Reading the interface of a minibinder, substitution by substitution

The target is a nuclear transport factor 2 family protein from Sphingomonadales, possibly a single domain of it: MGRQETALMVLGEIKTGAIDPARFEPDGIWWSNAGFSLSIAEFNGLLGLLHEQTEAGIAVTPGRVLEVDDTVVIEATSHAMLRNGTRYDNRYAFLFRFEDEVLSEVREYSDTAHVFQTFDLQT

The starting design is a helical minibinder of 68 residues: DRRRQIRLAKAAYGDSMDFAAFAIFKKYLDTGNDDEAVARHFGMSLERARSRVRKIKERMDEYERQQQ

Predicted structure:
């Protein structure tokens, strides 16, 4: 499976509420400009909490895909309806860095104000 | 109560924009202040979970002091 295909599969898994850790090196990292750097297990904990707040998960739609050296860059948008009736619509650049064919890091750049405002973690 | 503590955490972290800290603290509160539950949910060691929660509380306490 090629690098671009792997990166696209990861983005597709976001809608399910968990990323397959087997796609990553054991010390693989998910970084976000929302202020965190997490192991994949920790990221799945975060993603799961967001997923629980949605009607049907966060659907990510990839756009432009570029590949240079060990990195795949994907521009994307997302959409989710939250159970509280709020809409979540974000825009992204994802940088997927590989060691050979295995992911070592994802860097997620998004509208972080929108994340904080939409996923009000109060119940 | 939980709502007030969540609002305080958001205010204290306004400049840092650390969304993972919010998620960790919410889990901590939702489980009745249970560090072990946080550790299990996020797949981290108990020591790491306690450290994250302690740092969040320290920042919240510092923020409150600055508002007096």
């Amino acid at each position: 499976m090629g690098r671009q295909e792997t990166a696209l599969m990861v983005l597709g898994e976001i809608k399910t509420g968990a990323i397959d850790p087997a796609r990553f090196e054991p010390d693989g990292i998910w970084w976000s400009n929302a202020g965190f750097s997490l192991s994949i297990a920790e990221f799945n904990g975060l993603l799961g909490l967001l997923h629980e707040q949605t009607e049907a998960g966060i659907a990510v739609t990839p756009g432009r895909v570029l590949e240079v050296d060990d990195t795949v860059v994907i521009e994307a948008t997302s959409h989710a309806m939250l159970r509280n009736g709020t809409r979540y619509d974000n825009r992204y650049a994802f940088l997927f860095r590989f060691e050979d064919e295995v992911l070592s890091e994802v860097r997620e750049y998004s509208d972080t104000a929108h994340v904080f405002q939409t996923f009000d973690l109060q119940t | 109560d939980r709502r007030r503590q969540i609002r305080l955490a958001k205010a204290a972290y306004g400049d840092s924009m650390d969304f993972a800290a919010f998620a960790i603290f919410k889990k901590y509160l939702d489980t009745g202040n249970d560090d072990e539950a946080v550790a299990r949910h996020f797949g981290m060691s108990l020591e790491r979970a306690r450290s994250r929660v302690r740092k969040i509380k320290e920042r919240m306490d510092e923020y409150e002091r600055q508002q007096q």

The site on the target is largely hydrophobic. It includes a strand region (G35, F36 and L38, with A34 in the adjoining loop), a helix running through A41, E42, G45, L46, L49 and L50, and a C-terminal stretch with helical V115 and F116 followed by loop residues F119, L121, Q122 and T123. The binder meets it mainly with its second helix, the end of its third and the residues just beyond. Every structure and outcome here comes from computational prediction, and none from an experiment. Substitutions always refer to the binder, and each trial is built on and compared with the current lead, initially the starting design.

Trial 1 makes R7H and F42W, and predicted binding is much weaker. Binder R7, in the first helix, has no lasting contact with the target. Binder F42, in the third, lies against target E42, G45, L46 and L49 and forms a backbone hydrogen bond with E42. Glycine has no side chain, so G45 leaves a shallow patch where a flat ring can rest. Tryptophan may be too large for it, but the variant has no reliable placement to inspect, and R7H could contribute.

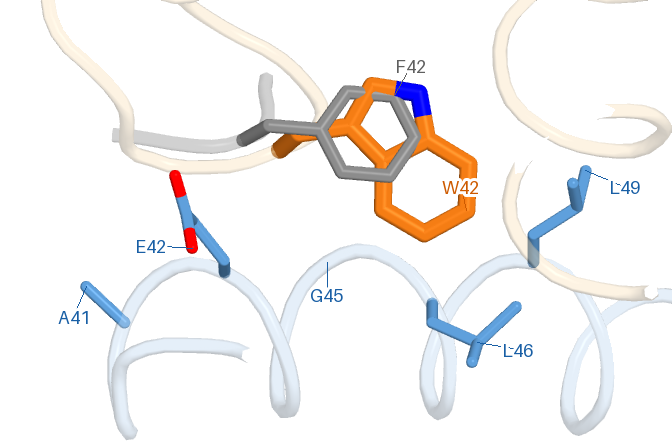
F42W near target A41, E42, G45, L46 and L49, with the old side chain in gray, the new one in orange and target residues in blue. These views use one predicted model apiece and draw its polar contacts as dashes; the text follows the consensus of the predictions, so the two can differ.

Trial 2 pairs K26Y with F42Y and ranks far worse. Binder K26, in the second helix, rests on target L121 in the lead, and after the changes the model cannot settle on a complex. Tyrosine adds only a hydroxyl to F42, though that group could be costly to bury among leucines. The new ring at position 26 is also a possible cause.

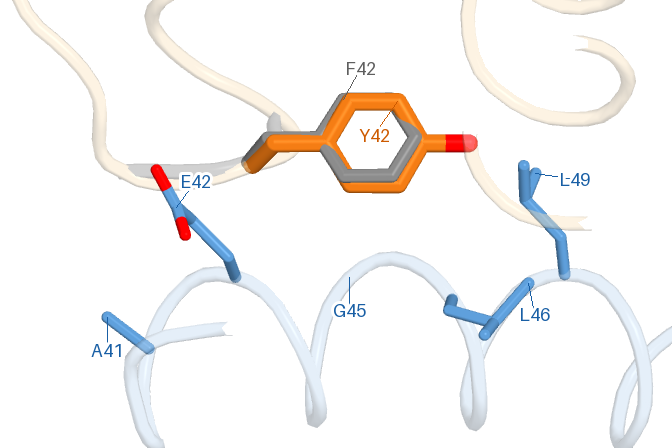
F42Y, overlaid on the earlier design's pose, near target E42, G45, L46 and L49.

Trial 3 brings R2S and K26Q, and predicted affinity is higher. Binder R2 only grazes target T123, and serine gives up that touch. Q26 keeps the contact with target L121, adds one with Q122 and hydrogen bonds to the backbone of both. A neutral amide can donate and accept hydrogen bonds, which suits an exposed loop backbone. That is the likelier source of the gain, although the substitutions are not tested apart. Both go into the current lead.

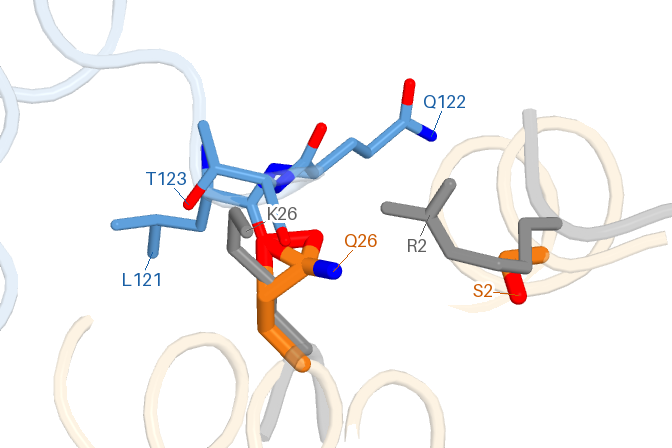
K26Q and R2S with target L121, Q122 and T123.

In trial 4, A20S leaves predicted binding about the same. Serine sits against target F36 and L38 just as alanine does in the binder's second helix, while elsewhere binder F22 loses touch with target F116, and binder F42 with target E42. A small polar group appears to fit without adding anything, so A20 stays.

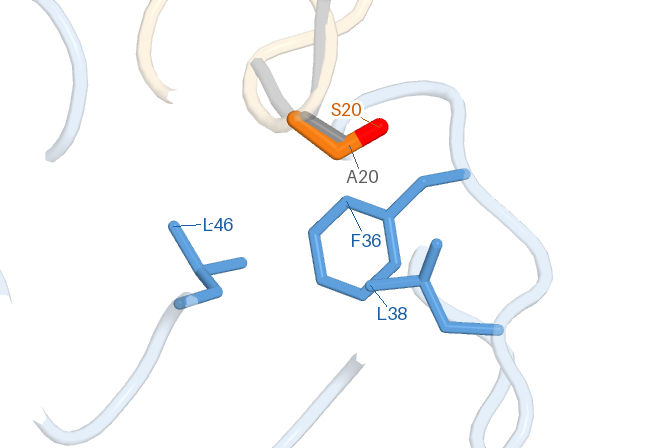
A20S beside target F36, L38 and L46.

Trial 5 combines F42R and M44F, and predicted affinity is far lower. In the lead, binder F42 covers target E42, G45 and L46, and M44, in the following loop, leans on E42. The variant yields no trustworthy complex. Arginine might seem a good partner for the nearby glutamate, but it also puts a charge where a ring lay on a nonpolar surface, and the stiffer F44 may add to the trouble.

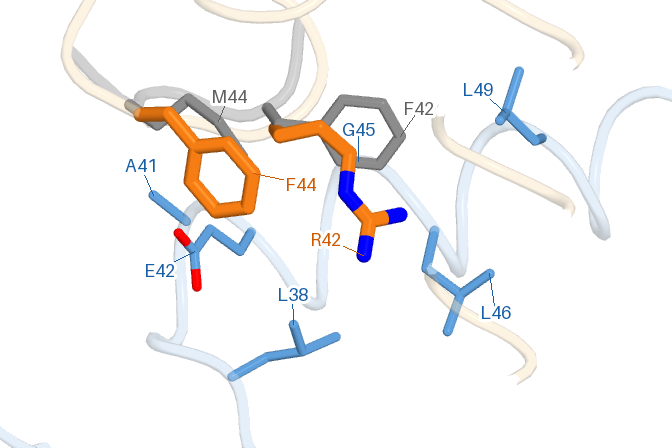
F42R and M44F, overlaid on the earlier design's pose, near target L38, E42, G45, L46 and L49.

With F42L and G43S, trial 6 ranks much worse, and its docking is uncertain. Leucine keeps position 42 hydrophobic but lacks a flat face to lay over target G45. Binder G43, a loop residue that just brushes target A41, may allow a backbone turn that serine makes less easily. Either change could be responsible.

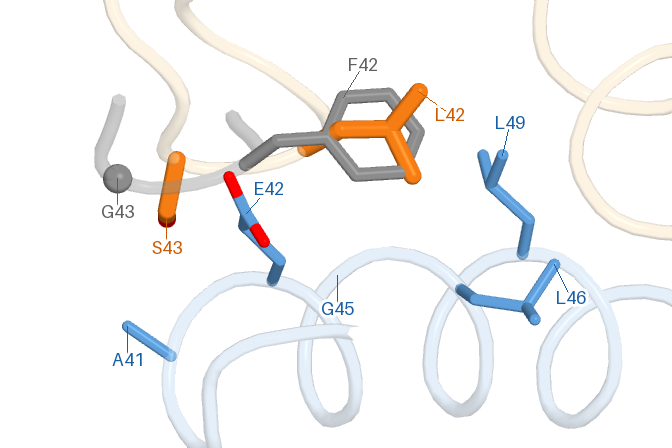
F42L and G43S near target A41, E42, G45, L46 and L49.

Trial 7 makes A20R and Q26K, and predicted binding is far weaker, with no dependable pose. Restoring lysine removes the amide that bonds to the backbone of target L121 and Q122. Yet the starting design docks with that lysine, so suspicion falls more on R20, a long, charged side chain in the space where a methyl group meets target F36 and L38.

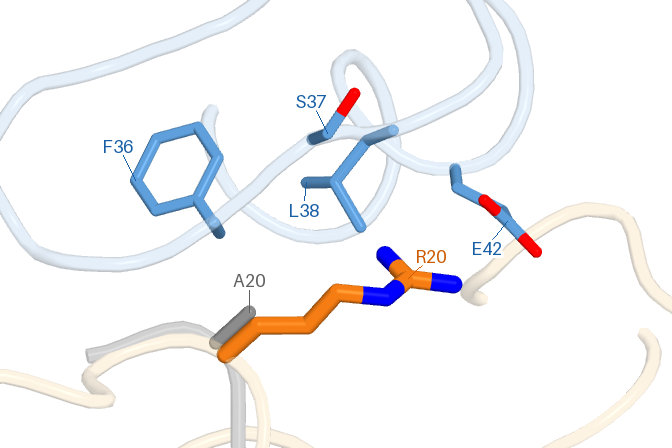
A20R, overlaid on the earlier design's pose, near target F36, S37, L38 and E42.

Trial 8 introduces R7L and F22T, and predicted affinity is much lower. Binder R7 makes only glancing contact with target Q122, whereas F22, in the second helix, lies on target F116. No convincing arrangement emerges for the variant. Threonine is short, polar and less favorable in helices, so it plausibly leaves F116 uncovered, though R7L cannot be excluded.

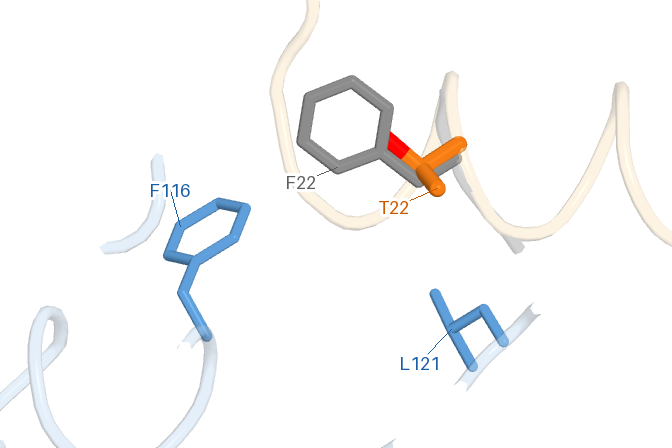
F22T near target F116 and L121.

Trial 9 is the single substitution A23N, and it ranks far worse. Binder A23, in the second helix, only skims target L46, L49 and L121, and with asparagine the model no longer places the binder with confidence. The likely reason is that a larger, polar side chain has neither room nor hydrogen bond partners among those leucines. A residue with little contact can still matter by being small.

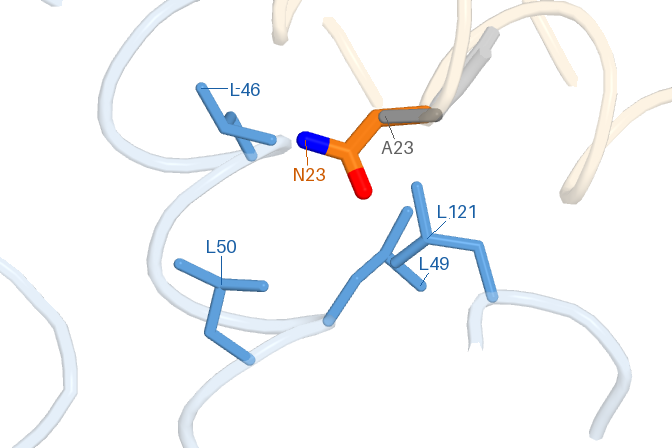
A23N, overlaid on the earlier design's pose, among target L46, L49, L50 and L121.

For R52V in trial 10, predicted binding is weaker. Binder R52, in the fourth helix, lightly touches target L38, and valine makes no persistent contact, while binder Q26 picks up target T123. These small shifts do not explain the result well. Valine's poor fit to helices may play a part.

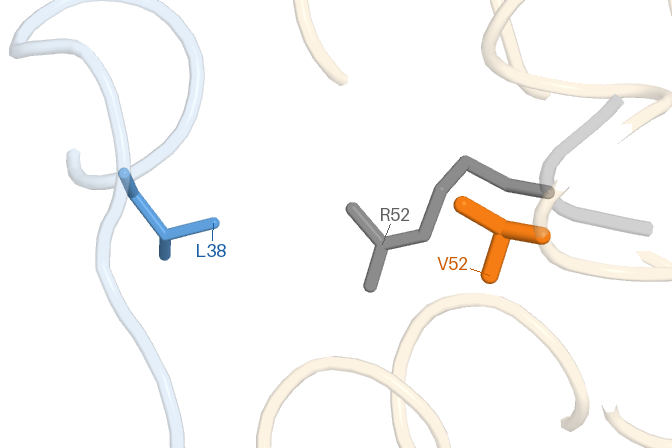
R52V with target L38.

Trial 11 couples I6V with A20I, and predicted affinity is far lower, leaving no credible complex. Binder I6, in the first helix, contacts target Q122, and valine shortens it only a little. Isoleucine at position 20 matches the nonpolar character of target F36 and L38 but is branched and much bulkier than alanine. Taken with the serine and arginine variants, this suggests a limit on size, although both larger residues arrive with a second substitution.

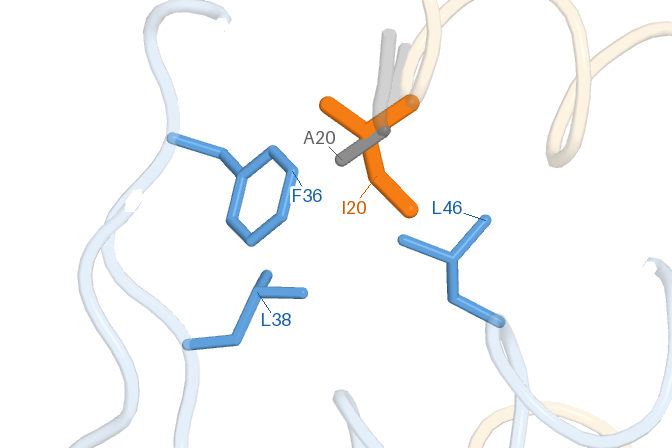
A20I beside target F36, L38 and L46.

Trial 12 makes A9L and H41Q, and it ranks better. Neither alanine nor leucine at position 9, in the first helix, holds a contact with the target. In the third helix, Q41 keeps the histidine's hydrogen bond to the backbone of target G45 and its contact with L49, but no longer packs against G45, and binder F42 loses contact with target E42. The contacts offer no clear reason for the gain. A flexible amide may make the bond more comfortably, or L9 may steady the binder's fold. Both join the current lead.

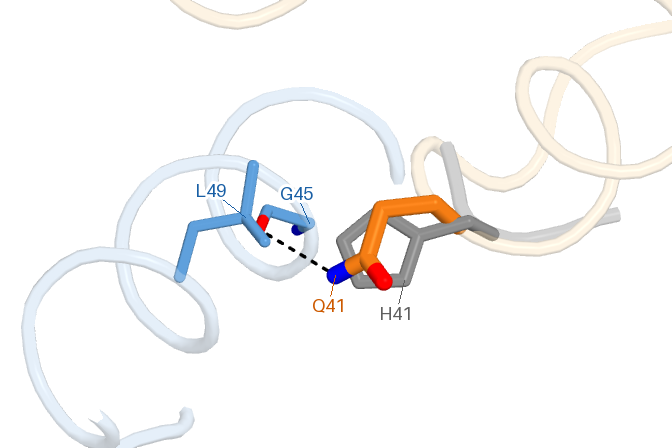
H41Q with target G45 and L49.

Trial 13, M17F with F22L, leaves predicted affinity essentially unchanged. Binder position 17, in the loop before the second helix, still touches target F116, and position 22 still meets F116 and L121. This patch seems to accept different sizable hydrophobic groups, though opposing effects could be cancelling. Neither substitution is kept.

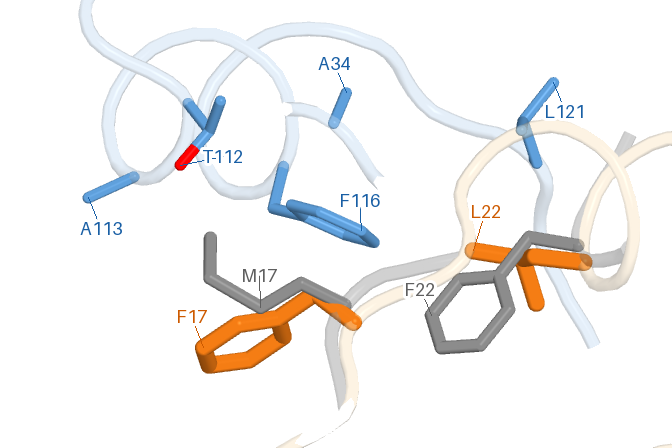
M17F and F22L near target A34, T112, A113, F116 and L121.

In trial 14, F22W on its own makes predicted binding stronger. Tryptophan meets the same target residues, F116 and L121, and binder D18 gains a contact with target F36. The broader ring probably covers the hydrophobic patch more fully. Here the gain belongs to a single substitution, and W22 enters the current lead.

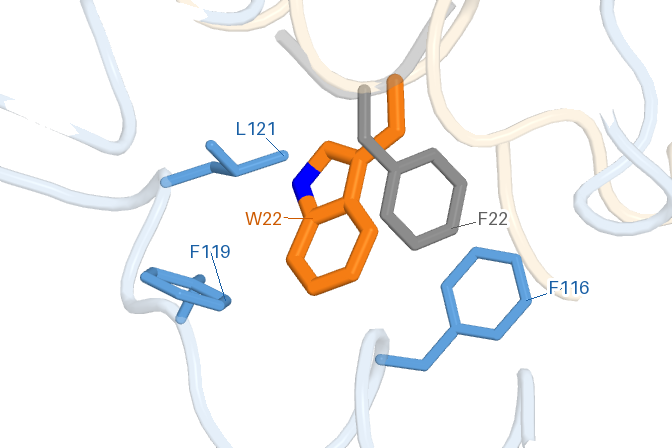
F22W against target F116, F119 and L121.

Trial 15 tests Q41F, which ranks much worse. Phenylalanine lies against target G45 and L49 but cannot form the hydrogen bond to the G45 backbone that both histidine and glutamine make. Neighboring binder F42 also loses contact with target L46. The added nonpolar surface apparently does not repay the lost bond and the disturbed neighbor.

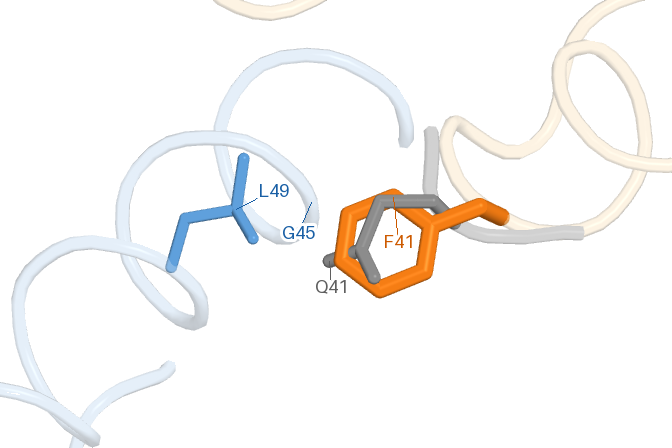
Q41F with target G45 and L49.

Trial 16 joins F42Q to R48Y, and predicted affinity is much lower. The substitutions remove the ring lying on target G45 and L46, along with the arginine in the binder's fourth helix that forms a salt bridge with target E42. The variant's position on the target is unresolved, and the blame cannot be divided between these losses.

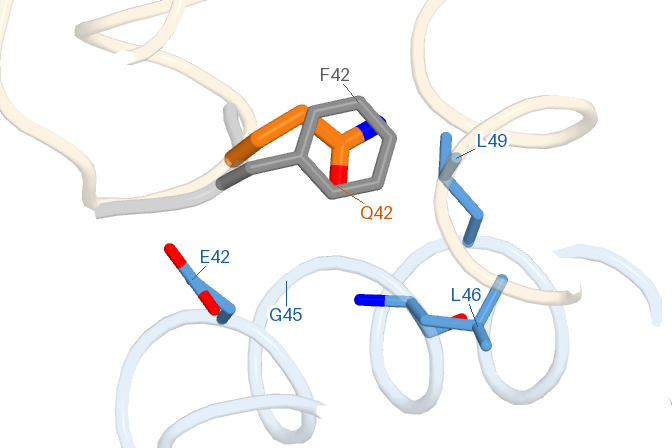
F42Q, overlaid on the earlier design's pose, near target E42, G45, L46 and L49.

After E47A in trial 17, the design ranks about the same. Binder position 47, in the fourth helix, stays clear of the target with either side chain, which probably explains the indifference. Binder D18 loses its contact with target F36 at no evident cost. The lead keeps E47.

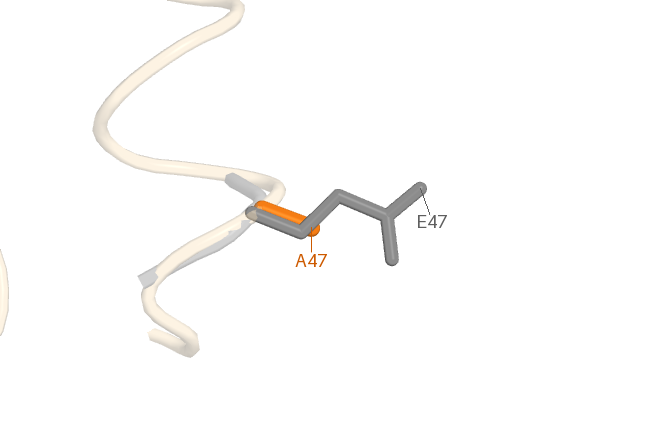
E47A, with no target residue close enough to be drawn.

Trial 18 makes M44Q and R48M, and predicted binding is much weaker. Q44 keeps methionine's contact with target E42 and adds a hydrogen bond to it, but M48 hardly reaches that glutamate and cannot pair with its charge. Binder R52 forms a salt bridge with E42 instead. The new interactions seem a poor replacement for the original arrangement, in which R48 both lies against E42 and balances its charge, though losing M44 may matter too.

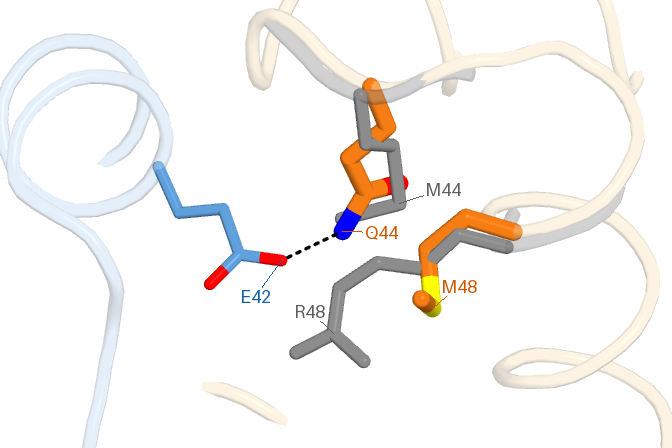
M44Q and R48M around target E42.

Trial 19 is F19M, and predicted affinity is about level. Binder F19, at the start of the second helix, reaches among target F36, L46, L50, V115, F116 and L121 and makes a backbone hydrogen bond with A34. Methionine keeps that bond and the contacts other than L46 and L121, while binder D18 slips off F36. A flexible hydrophobic chain seems to fill this pocket adequately, but with no gain, F19 stays.

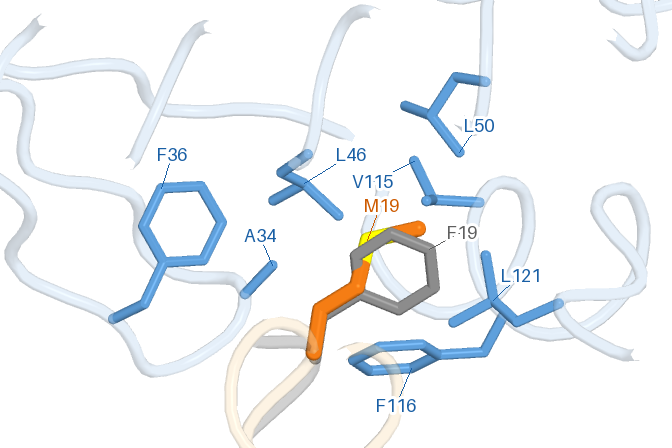
F19M among target A34, F36, L46, L50, V115, F116 and L121.

The best design overall is the lead from trial 14, carrying R2S, A9L, F22W, K26Q and H41Q. It ranks far better than the start, and its interface is predicted with confidence: DSRRQIRLLKAAYGDSMDFAAWAIFQKYLDTGNDDEAVARQFGMSLERARSRVRKIKERMDEYERQQQ

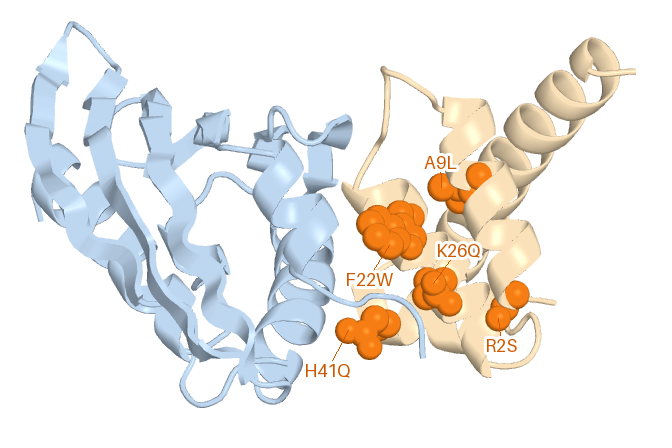
The whole final complex, with the target in pale blue, the binder in pale orange and side chains that differ from the start as orange spheres.

The predictions favor a binder with a hydrophobic center at this site. Position 19 takes phenylalanine or methionine in the pocket lined by target F36, L50, V115 and F116. Position 22 favors a large hydrophobic group over target F116 and L121, with tryptophan the best tried and M17 helping to cover F116. Positions 20 and 23 appear to need small side chains, so bulk at 20 and asparagine at 23 are best avoided. Phenylalanine is the safe choice at 42, over target G45 and L46: every variant replacing it ranks far worse, though each also carries another substitution.

Around that center, the predictions favor well-placed polar groups. These are glutamine at 26 beside target L121 and Q122, a hydrogen bond donor at 41 for the backbone of target G45, and R48, together with M44, against target E42. Binder D30 also hydrogen bonds to target T123 in the final model, though no trial tests it. Trading the donor at 41 for a nonpolar ring, removing the charge at 48 or putting valine in place of R52 all accompany weaker predicted binding.